Our target is a universal stress protein from a Lentisphaerota bacterium.

Target sequence: MPKDLNIRHILVLVDGTDSAARAVELAANLARALRARLTGLHVIELETLHQLLSANVLTPAEMEDFEGGLKESGNRHLDAARKVAHGHGVTLEAVSVTGNSELVVPREVESRGVDLLVIGAFDSSQVRFELLFRQRQQVLDHAPCPVLVAR

We start from a 93-residue minibinder: MSKKEKKKLKKALKELKEAFEGLLYKLKQFFKDNLKAAYDKFKDDDPDYDDDDDDDDFDDYVEKASKKFEQLVAKFIKRVTKKIKELKKKIKQ

Backbone model:
């Protein structure tokens, strides 16, 4: 018998896309209606940049610049998500984690006791990028809770 | 070289190509985010701004940012192309 679904904690992925912004809005509305906690998670993925550093495509200085830029951009996206949630009467807990999203997302869902994962739909540019498509599929396949895709 | 070593080099080549596609995606997102932030800041400083207006300062910013982006992409394409050629040479002997 599967467990009764009781949504008390919602996690939404924040990546700065328009679809992620719509996902945050939907997640905030659900959190308000259900009186659930809302966490916004941004994953900073550096593995591919490290591969390029090892291959001498990036210099160490360029790698540092990219890493800093990705962290700053992630912070801006989380700040925007916090403002959207606030506008819907919900406090969003902003979390930034560096790692591989296919490993980070299921881990954060499980360790935080998340009952519902909300993600934005892929746009055409993301679908054509094979690595991102595979990473998304791994998140969907391994999420230890229900997943809602916001279109 | 052995079949095992050749397979390992082919896998490294595939991974390099995927990592470079990831870099291009990140660069494109940075460029879009920077343009969006600049546009929003310009609108906030000039509430009468119309998207269709020919504002020389903003147009200059967009042109300079686009040129810098193109130069950055070209630089990385050159480096990755060199590395791909090196790996392909090792595979052929």
């Amino acid at each position: 018998m599967p467990k009764d679904l009781n949504i008390r904690h919602i996690l939404v992925l924040v990546d700065g896309t328009d679809s992620a912004a719509r996902a945050v809005e939907l997640a905030a509305n659900l959190a308000r209606a259900l009186r659930a906690r809302l966490t916004g998670l941004h994953v900073i993925e550096l593995e591919t940049l490290h591969q390029l550093l090892s291959a001498n495509v990036l210099t160490p200085a360029e790698m540092e610049d990219f890493e800093g830029g990705l962290k700053e951009s992630g912070n801006r996206h989380l700040d925007a998500a916090r403002k959207v949630a606030h506008g819907h009467g919900v406090t969003l807990e902003a979390v930034s984690v560096t790692g591989n999203s296919e490993l980070v997302v299921p881990r954060e869902v499980e360790s935080r006791g998340v009952d519902l994962l909300v993600i934005g739909a892929f746009d055409s540019s993301q679908v054509r990028f094979e690595l991102l498509f595979r990473q998304r599929q791994q998140v969907l396949d391994h999420a230890p809770c229900p997943v809602l895709v916001a279109r | 070289m052995s079949k095992k070593e050749k397979k390992k080099l082919k896998k490294a080549l595939k991974e390099l190509k995927e990592a470079f596609e990831g870099l291009l995606y990140k660069l494109k997102q940075f460029f879009k985010d920077n343009l969006k932030a600049a546009y929003d800041k310009f609108k906030d400083d000039d509430p009468d701004y119309d998207d269709d207006d020919d504002d020389d300062d903003f147009d200059d910013y967009v042109e300079k940012a686009s040129k810098k982006f193109e130069q950055l992409v070209a630089k990385f394409i050159k480096r990755v192309t060199k590395k791909i050629k090196e790996l392909k040479k090792k595979i052929k002997q």

Two binder helices meet the target. The first lays Leu23, Leu27 and Phe30 against a nonpolar surface around the target's Leu52, Phe66 and Leu70, while its Tyr25 reaches the target's Phe129 and Leu132. The second brings Lys75, Phe76 and Arg79 to the target's stretch from Val57 to Glu62. Every structure and binding effect here comes from a prediction model, not a laboratory test.

## Variant 1

L16I/K75M/R79A scores far below the starting design. The binder's Lys75 and Arg79 both formed salt bridges with the target's Glu62, which methionine and alanine cannot do, while its Leu16 only grazed the target. The variant cannot be placed reliably, so its new contacts are unknown.

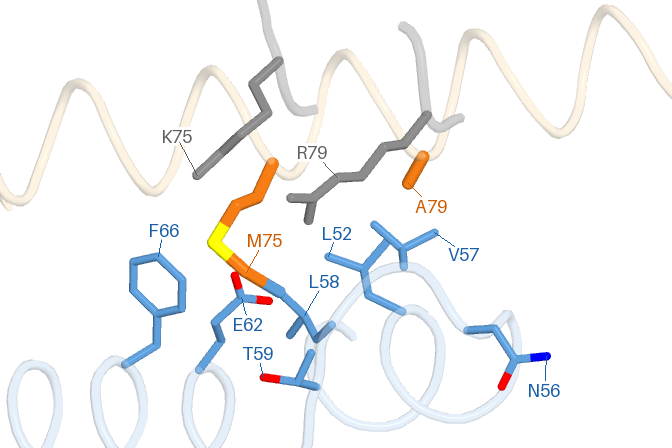
R79A and K75M near the target's Val57 and Glu62, with old side chains gray, new ones orange and target residues blue. Throughout, dashed lines are the polar contacts of just the one model drawn; a bond that most other predictions lack is treated as absent in the text.

## Variant 2

M1P/K26M is predicted to strengthen binding. The binder's Met26 gives up lysine's hydrogen bond to the target's Thr48, keeps Leu49 and Leu70, and adds Phe66. An uncharged chain plausibly suits this greasy patch, although Pro1, which makes no lasting contact, arrives with it. Both edits carry forward.

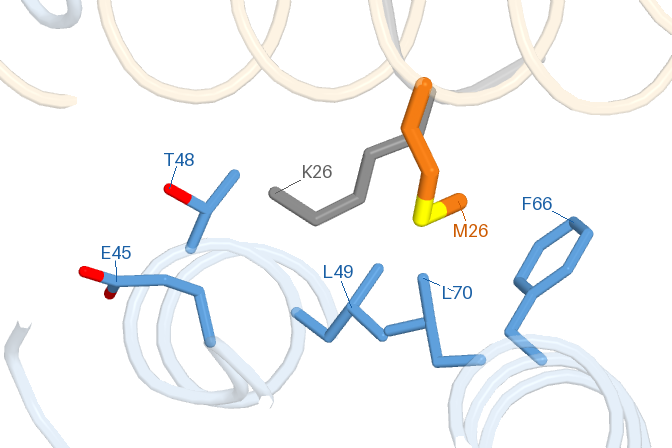
K26M beside the target's Thr48, Leu49, Phe66 and Leu70.

## Variant 3

E21D/R79N is expected to reduce affinity sharply. The binder's shorter Asp21 hardly reaches the target's Phe129. Asn79 preserves the hydrogen bond to the backbone of the target's Val57 but loses the Glu62 salt bridge. The binder's Leu23 and Met26 also slip off the target's Phe66, so several losses could contribute.

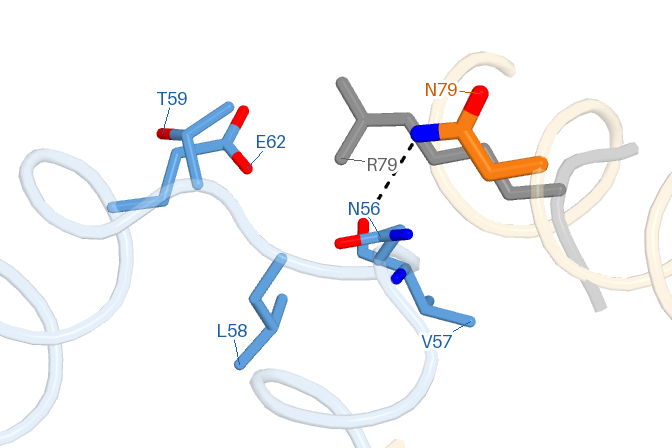
R79N beside the target's Val57 and Glu62.

## Variant 4

F30K/L72N scores about level with the best design so far and is not kept. The binder's Phe30 rested on the target's Gly69 and Leu70, whereas lysine finds no stable partner. Position 72 makes no lasting contact either way. The ring seems dispensable here.

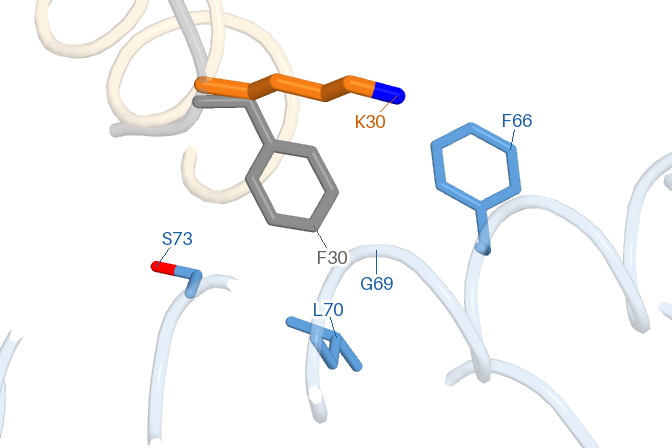
F30K near the target's Gly69 and Leu70.

## Variant 5

F30L/F76W is predicted to be helpful. The binder's Leu30 lies against the target's Phe66 and Gly69. Trp76 loses phenylalanine's contact with Phe66 but still covers the target's Leu58, and it adds a hydrogen bond to Glu62. Tryptophan offers both a broad ring and an NH donor, which may suit this partly charged site.

Elsewhere, the binder's Phe20 meets the target's Val57, and its Asn34 bonds to the target's Arg76. We keep both edits without knowing how the credit divides.

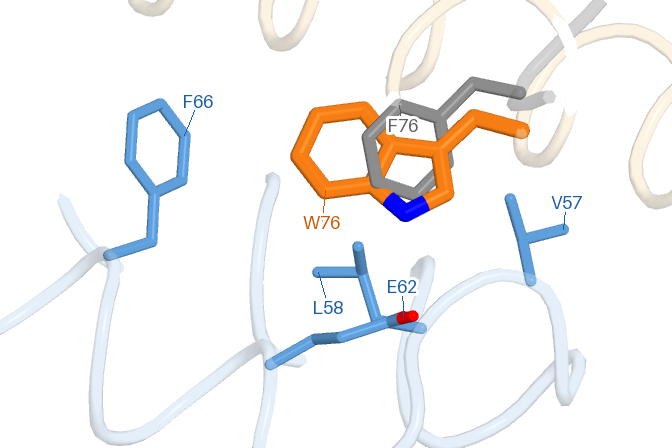
F76W beside the target's Leu58, Glu62 and Phe66.

## Variant 6

With E21K/K75E/R79L, predicted binding weakens greatly. The binder's Lys21 still touches the target's Phe129, but Glu75 and Leu79 give up both salt bridges to the target's Glu62. Leucine also loses the hydrogen bond to the Val57 backbone, and the binder's Glu18 parts from the target's Arg134. Losing so many polar links is a likely cause.

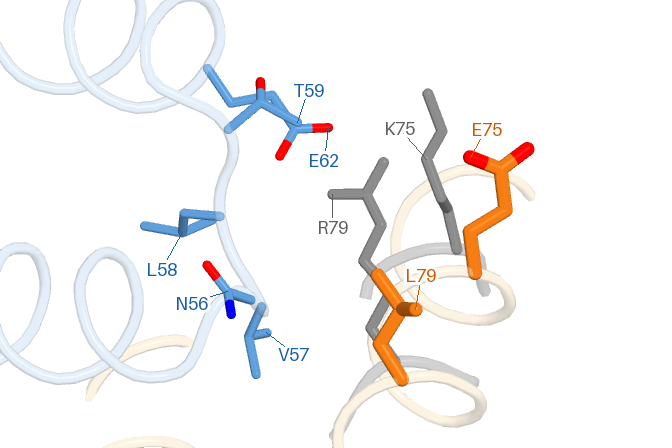
R79L and K75E near the target's Val57 and Glu62.

## Variant 7

K14R/E18D/A19V leaves expected affinity essentially unchanged, and we set it aside. The binder's Asp18 retains the salt bridge to the target's Arg134, suggesting that either acid serves. Val19 stays on the target's Leu52 and trades Gln51 for Leu49, while position 14 remains out of contact.

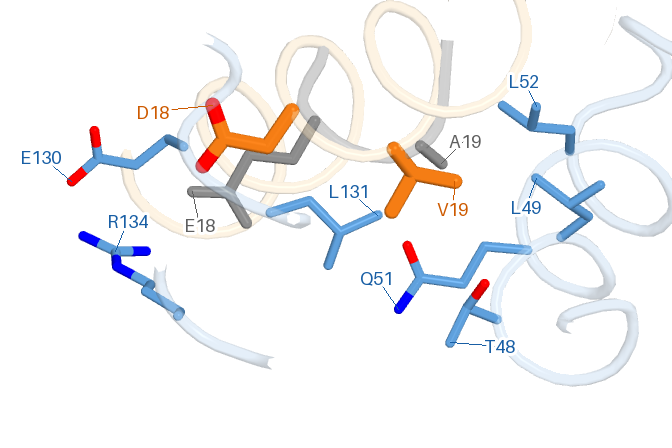
A19V and E18D near the target's Leu49, Leu52 and Arg134.

## Variant 8

E21D/A74P/W76Y scores below the best design so far. The binder's Tyr76 lies against the target's Leu58, Glu62 and Phe66 but lacks tryptophan's hydrogen bond, and Asp21 again largely lets go of the target's Phe129. Pro74 makes no contact, yet proline may distort the second helix. Any of these could matter.

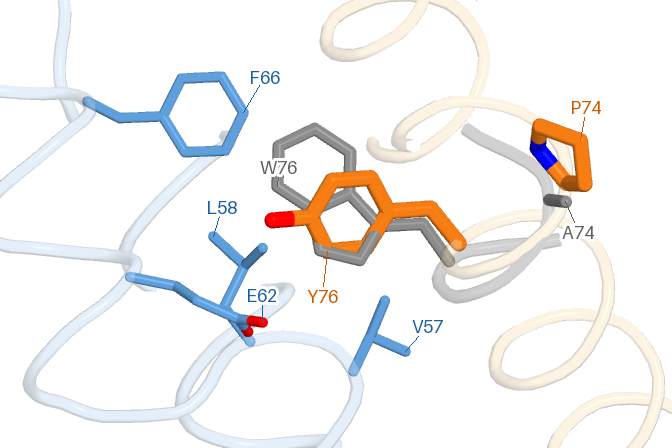
W76Y and A74P, with the target's Leu58, Glu62 and Phe66.

## Variant 9

F20L/L27F/R79N is predicted to be very harmful. The binder's Leu20 loses the target's Val57, and the larger Phe27 touches only Phe66, as leucine did. Asn79 keeps its backbone hydrogen bond without the salt bridge to the target's Glu62, and the binder's Trp76 also stops leaning on that glutamate. We cannot separate these effects.

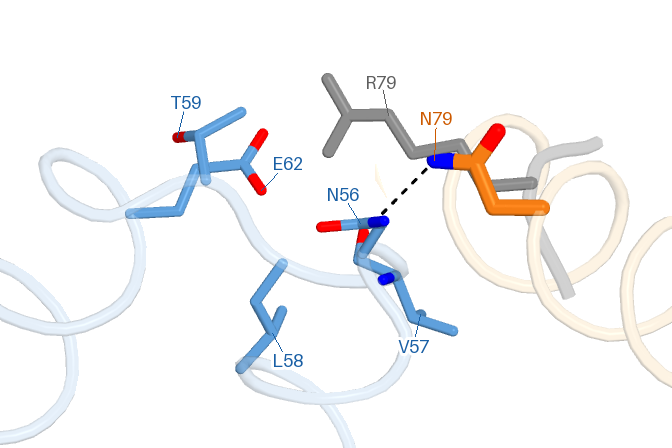
R79N with the target's stretch from Asn56 to Thr59, and Glu62.

## Variant 10

For Y25G/R79I/K83D, the model expects a large drop in affinity. Glycine removes the binder ring that covered the target's Gln126, Phe129 and Leu132, and may loosen the helix. Ile79 touches the target's Val57 but makes neither of arginine's polar links, and Asp83 only brushes Ala55, where lysine used to rest. Both helices give up contacts at once.

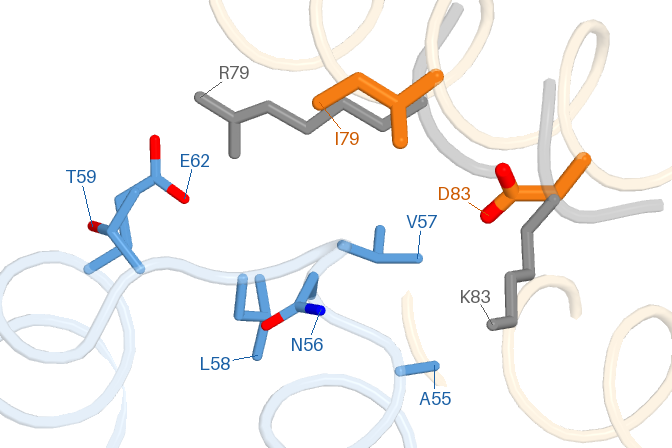
R79I and K83D near the target's Ala55, Val57 and Glu62.

## Variant 11

D52G/D59L is predicted to be harmless, with no gain, and is not adopted. Neither binder position holds a contact before or after, which probably explains the indifference.

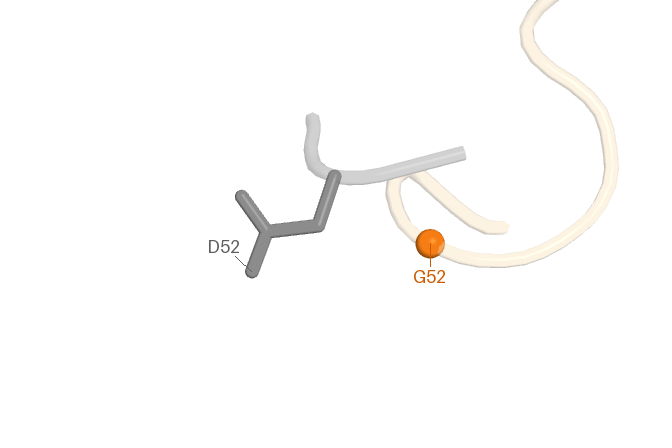
D52G, with the old binder laid onto the new pose and no target residue close enough to draw.

## Variant 12

A19R/G22V/L27A is expected to enhance affinity. The binder's Arg19 keeps alanine's contacts with the target's Gln51 and Leu52, reaches Leu131, and forms hydrogen bonds with Thr48 and Gln51. Where glycine had no lasting contact, Val22 sits against the target's Thr48, Leu131 and Leu132. The smaller Ala27 still touches Phe66.

Together, the larger side chains appear to fill unused space, even as the binder's Lys75 loses its salt bridge to the target's Glu62. All three edits carry forward.

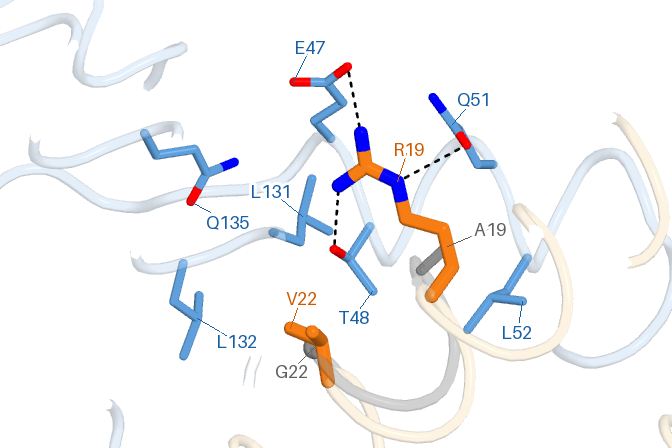
A19R and G22V among the target's Thr48, Gln51, Leu131 and Leu132.

## Variant 13

N34L/K75L makes no appreciable difference to predicted binding and is left behind. Leucine at binder position 34 cannot make asparagine's hydrogen bond to the target's Arg76, and the binder's Lys75 was already only skimming Glu62. Neither contact looks essential in this design.

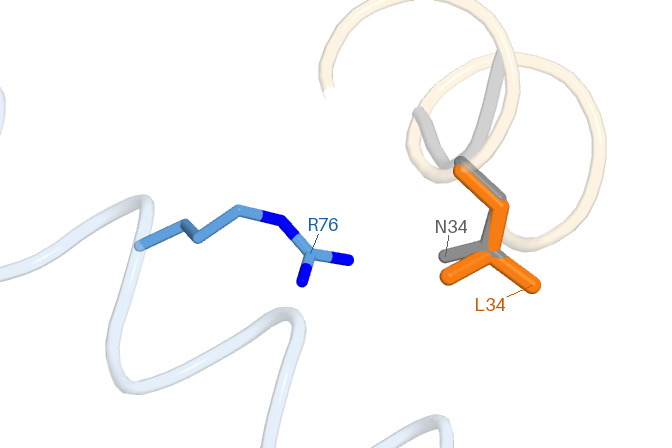
N34L beside the target's Arg76.

## Variant 14

V22Q/A27V/D33I is predicted to weaken binding. The binder's Gln22 gains hydrogen bonds to the target's Thr48 and Gln135 but loses Leu132, while Val27 stays on Phe66. Ile33 touches the target's His77, giving up aspartate's hydrogen bond to Ser73 and salt bridge to Arg76. A polar group beside leucines and a greasy one among polar partners may both be poor matches.

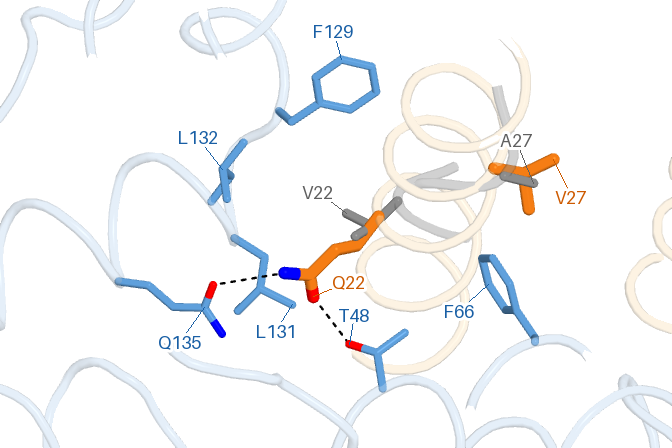
V22Q and A27V near the target's Thr48, Phe66, Leu132 and Gln135.

## Variant 15

P47A/R79N scores roughly the same as the best design so far and is not retained. Binder position 47 sits in a loop without target contacts. Asn79 again keeps the hydrogen bond to the target's Val57 backbone and loses Glu62, with which the binder's Lys75 now pairs once more.

So arginine is not indispensable here. The earlier large losses with R79N may reflect its companion edits or the different surrounding sequence.

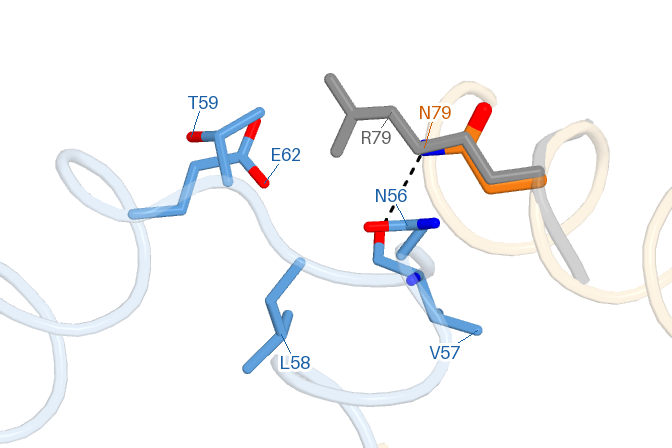
R79N near the target's Val57, Leu58 and Glu62.

## What the target wants

The best design overall is variant 12, carrying M1P/A19R/G22V/K26M/L27A/F30L/F76W. It scores far above the start, and its interface is predicted with confidence.

Final sequence: PSKKEKKKLKKALKELKERFEVLLYMAKQLFKDNLKAAYDKFKDDDPDYDDDDDDDDFDDYVEKASKKFEQLVAKWIKRVTKKIKELKKKIKQ

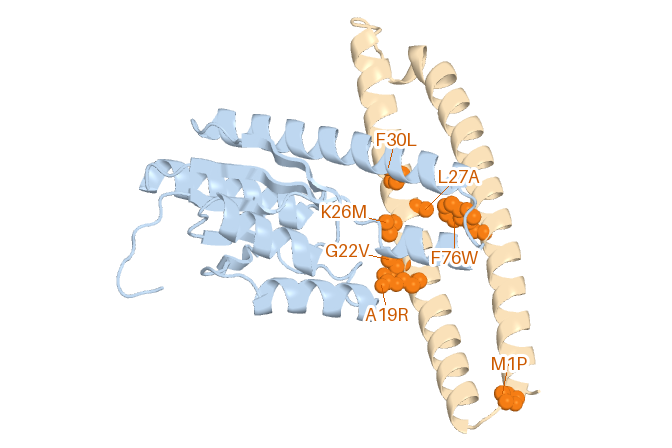
The final complex, with the target pale blue, the binder pale orange and the side chains that differ from the start as orange spheres.

Most edits came in groups, so these preferences are inferences. On the binder's first helix, the predictions favor a nonpolar core: Val22 against the target's Leu131 and Leu132, Met26 on Leu49, and Leu23, Ala27 and Leu30 around Phe66. Positions 27 and 30 do not seem to need bulk, while the binder keeps an aromatic Tyr25 over the target's Phe129.

Around that core, they favor polar side chains with partners: the binder's Arg19 for the target's Thr48 and Gln51, an acid at 18 for Arg134, and Asp33 for Ser73 and Arg76. On the second helix, they favor Trp76 between the target's Leu58 and Glu62, and a residue at 79 that can hydrogen bond to the Val57 backbone, most dependably arginine.

The changes to avoid are those that appear only in variants with weaker predicted binding, notably a nonpolar residue at binder position 79, aspartate at 21, glutamine at 22, glycine at 25, isoleucine at 33 and proline within the second helix.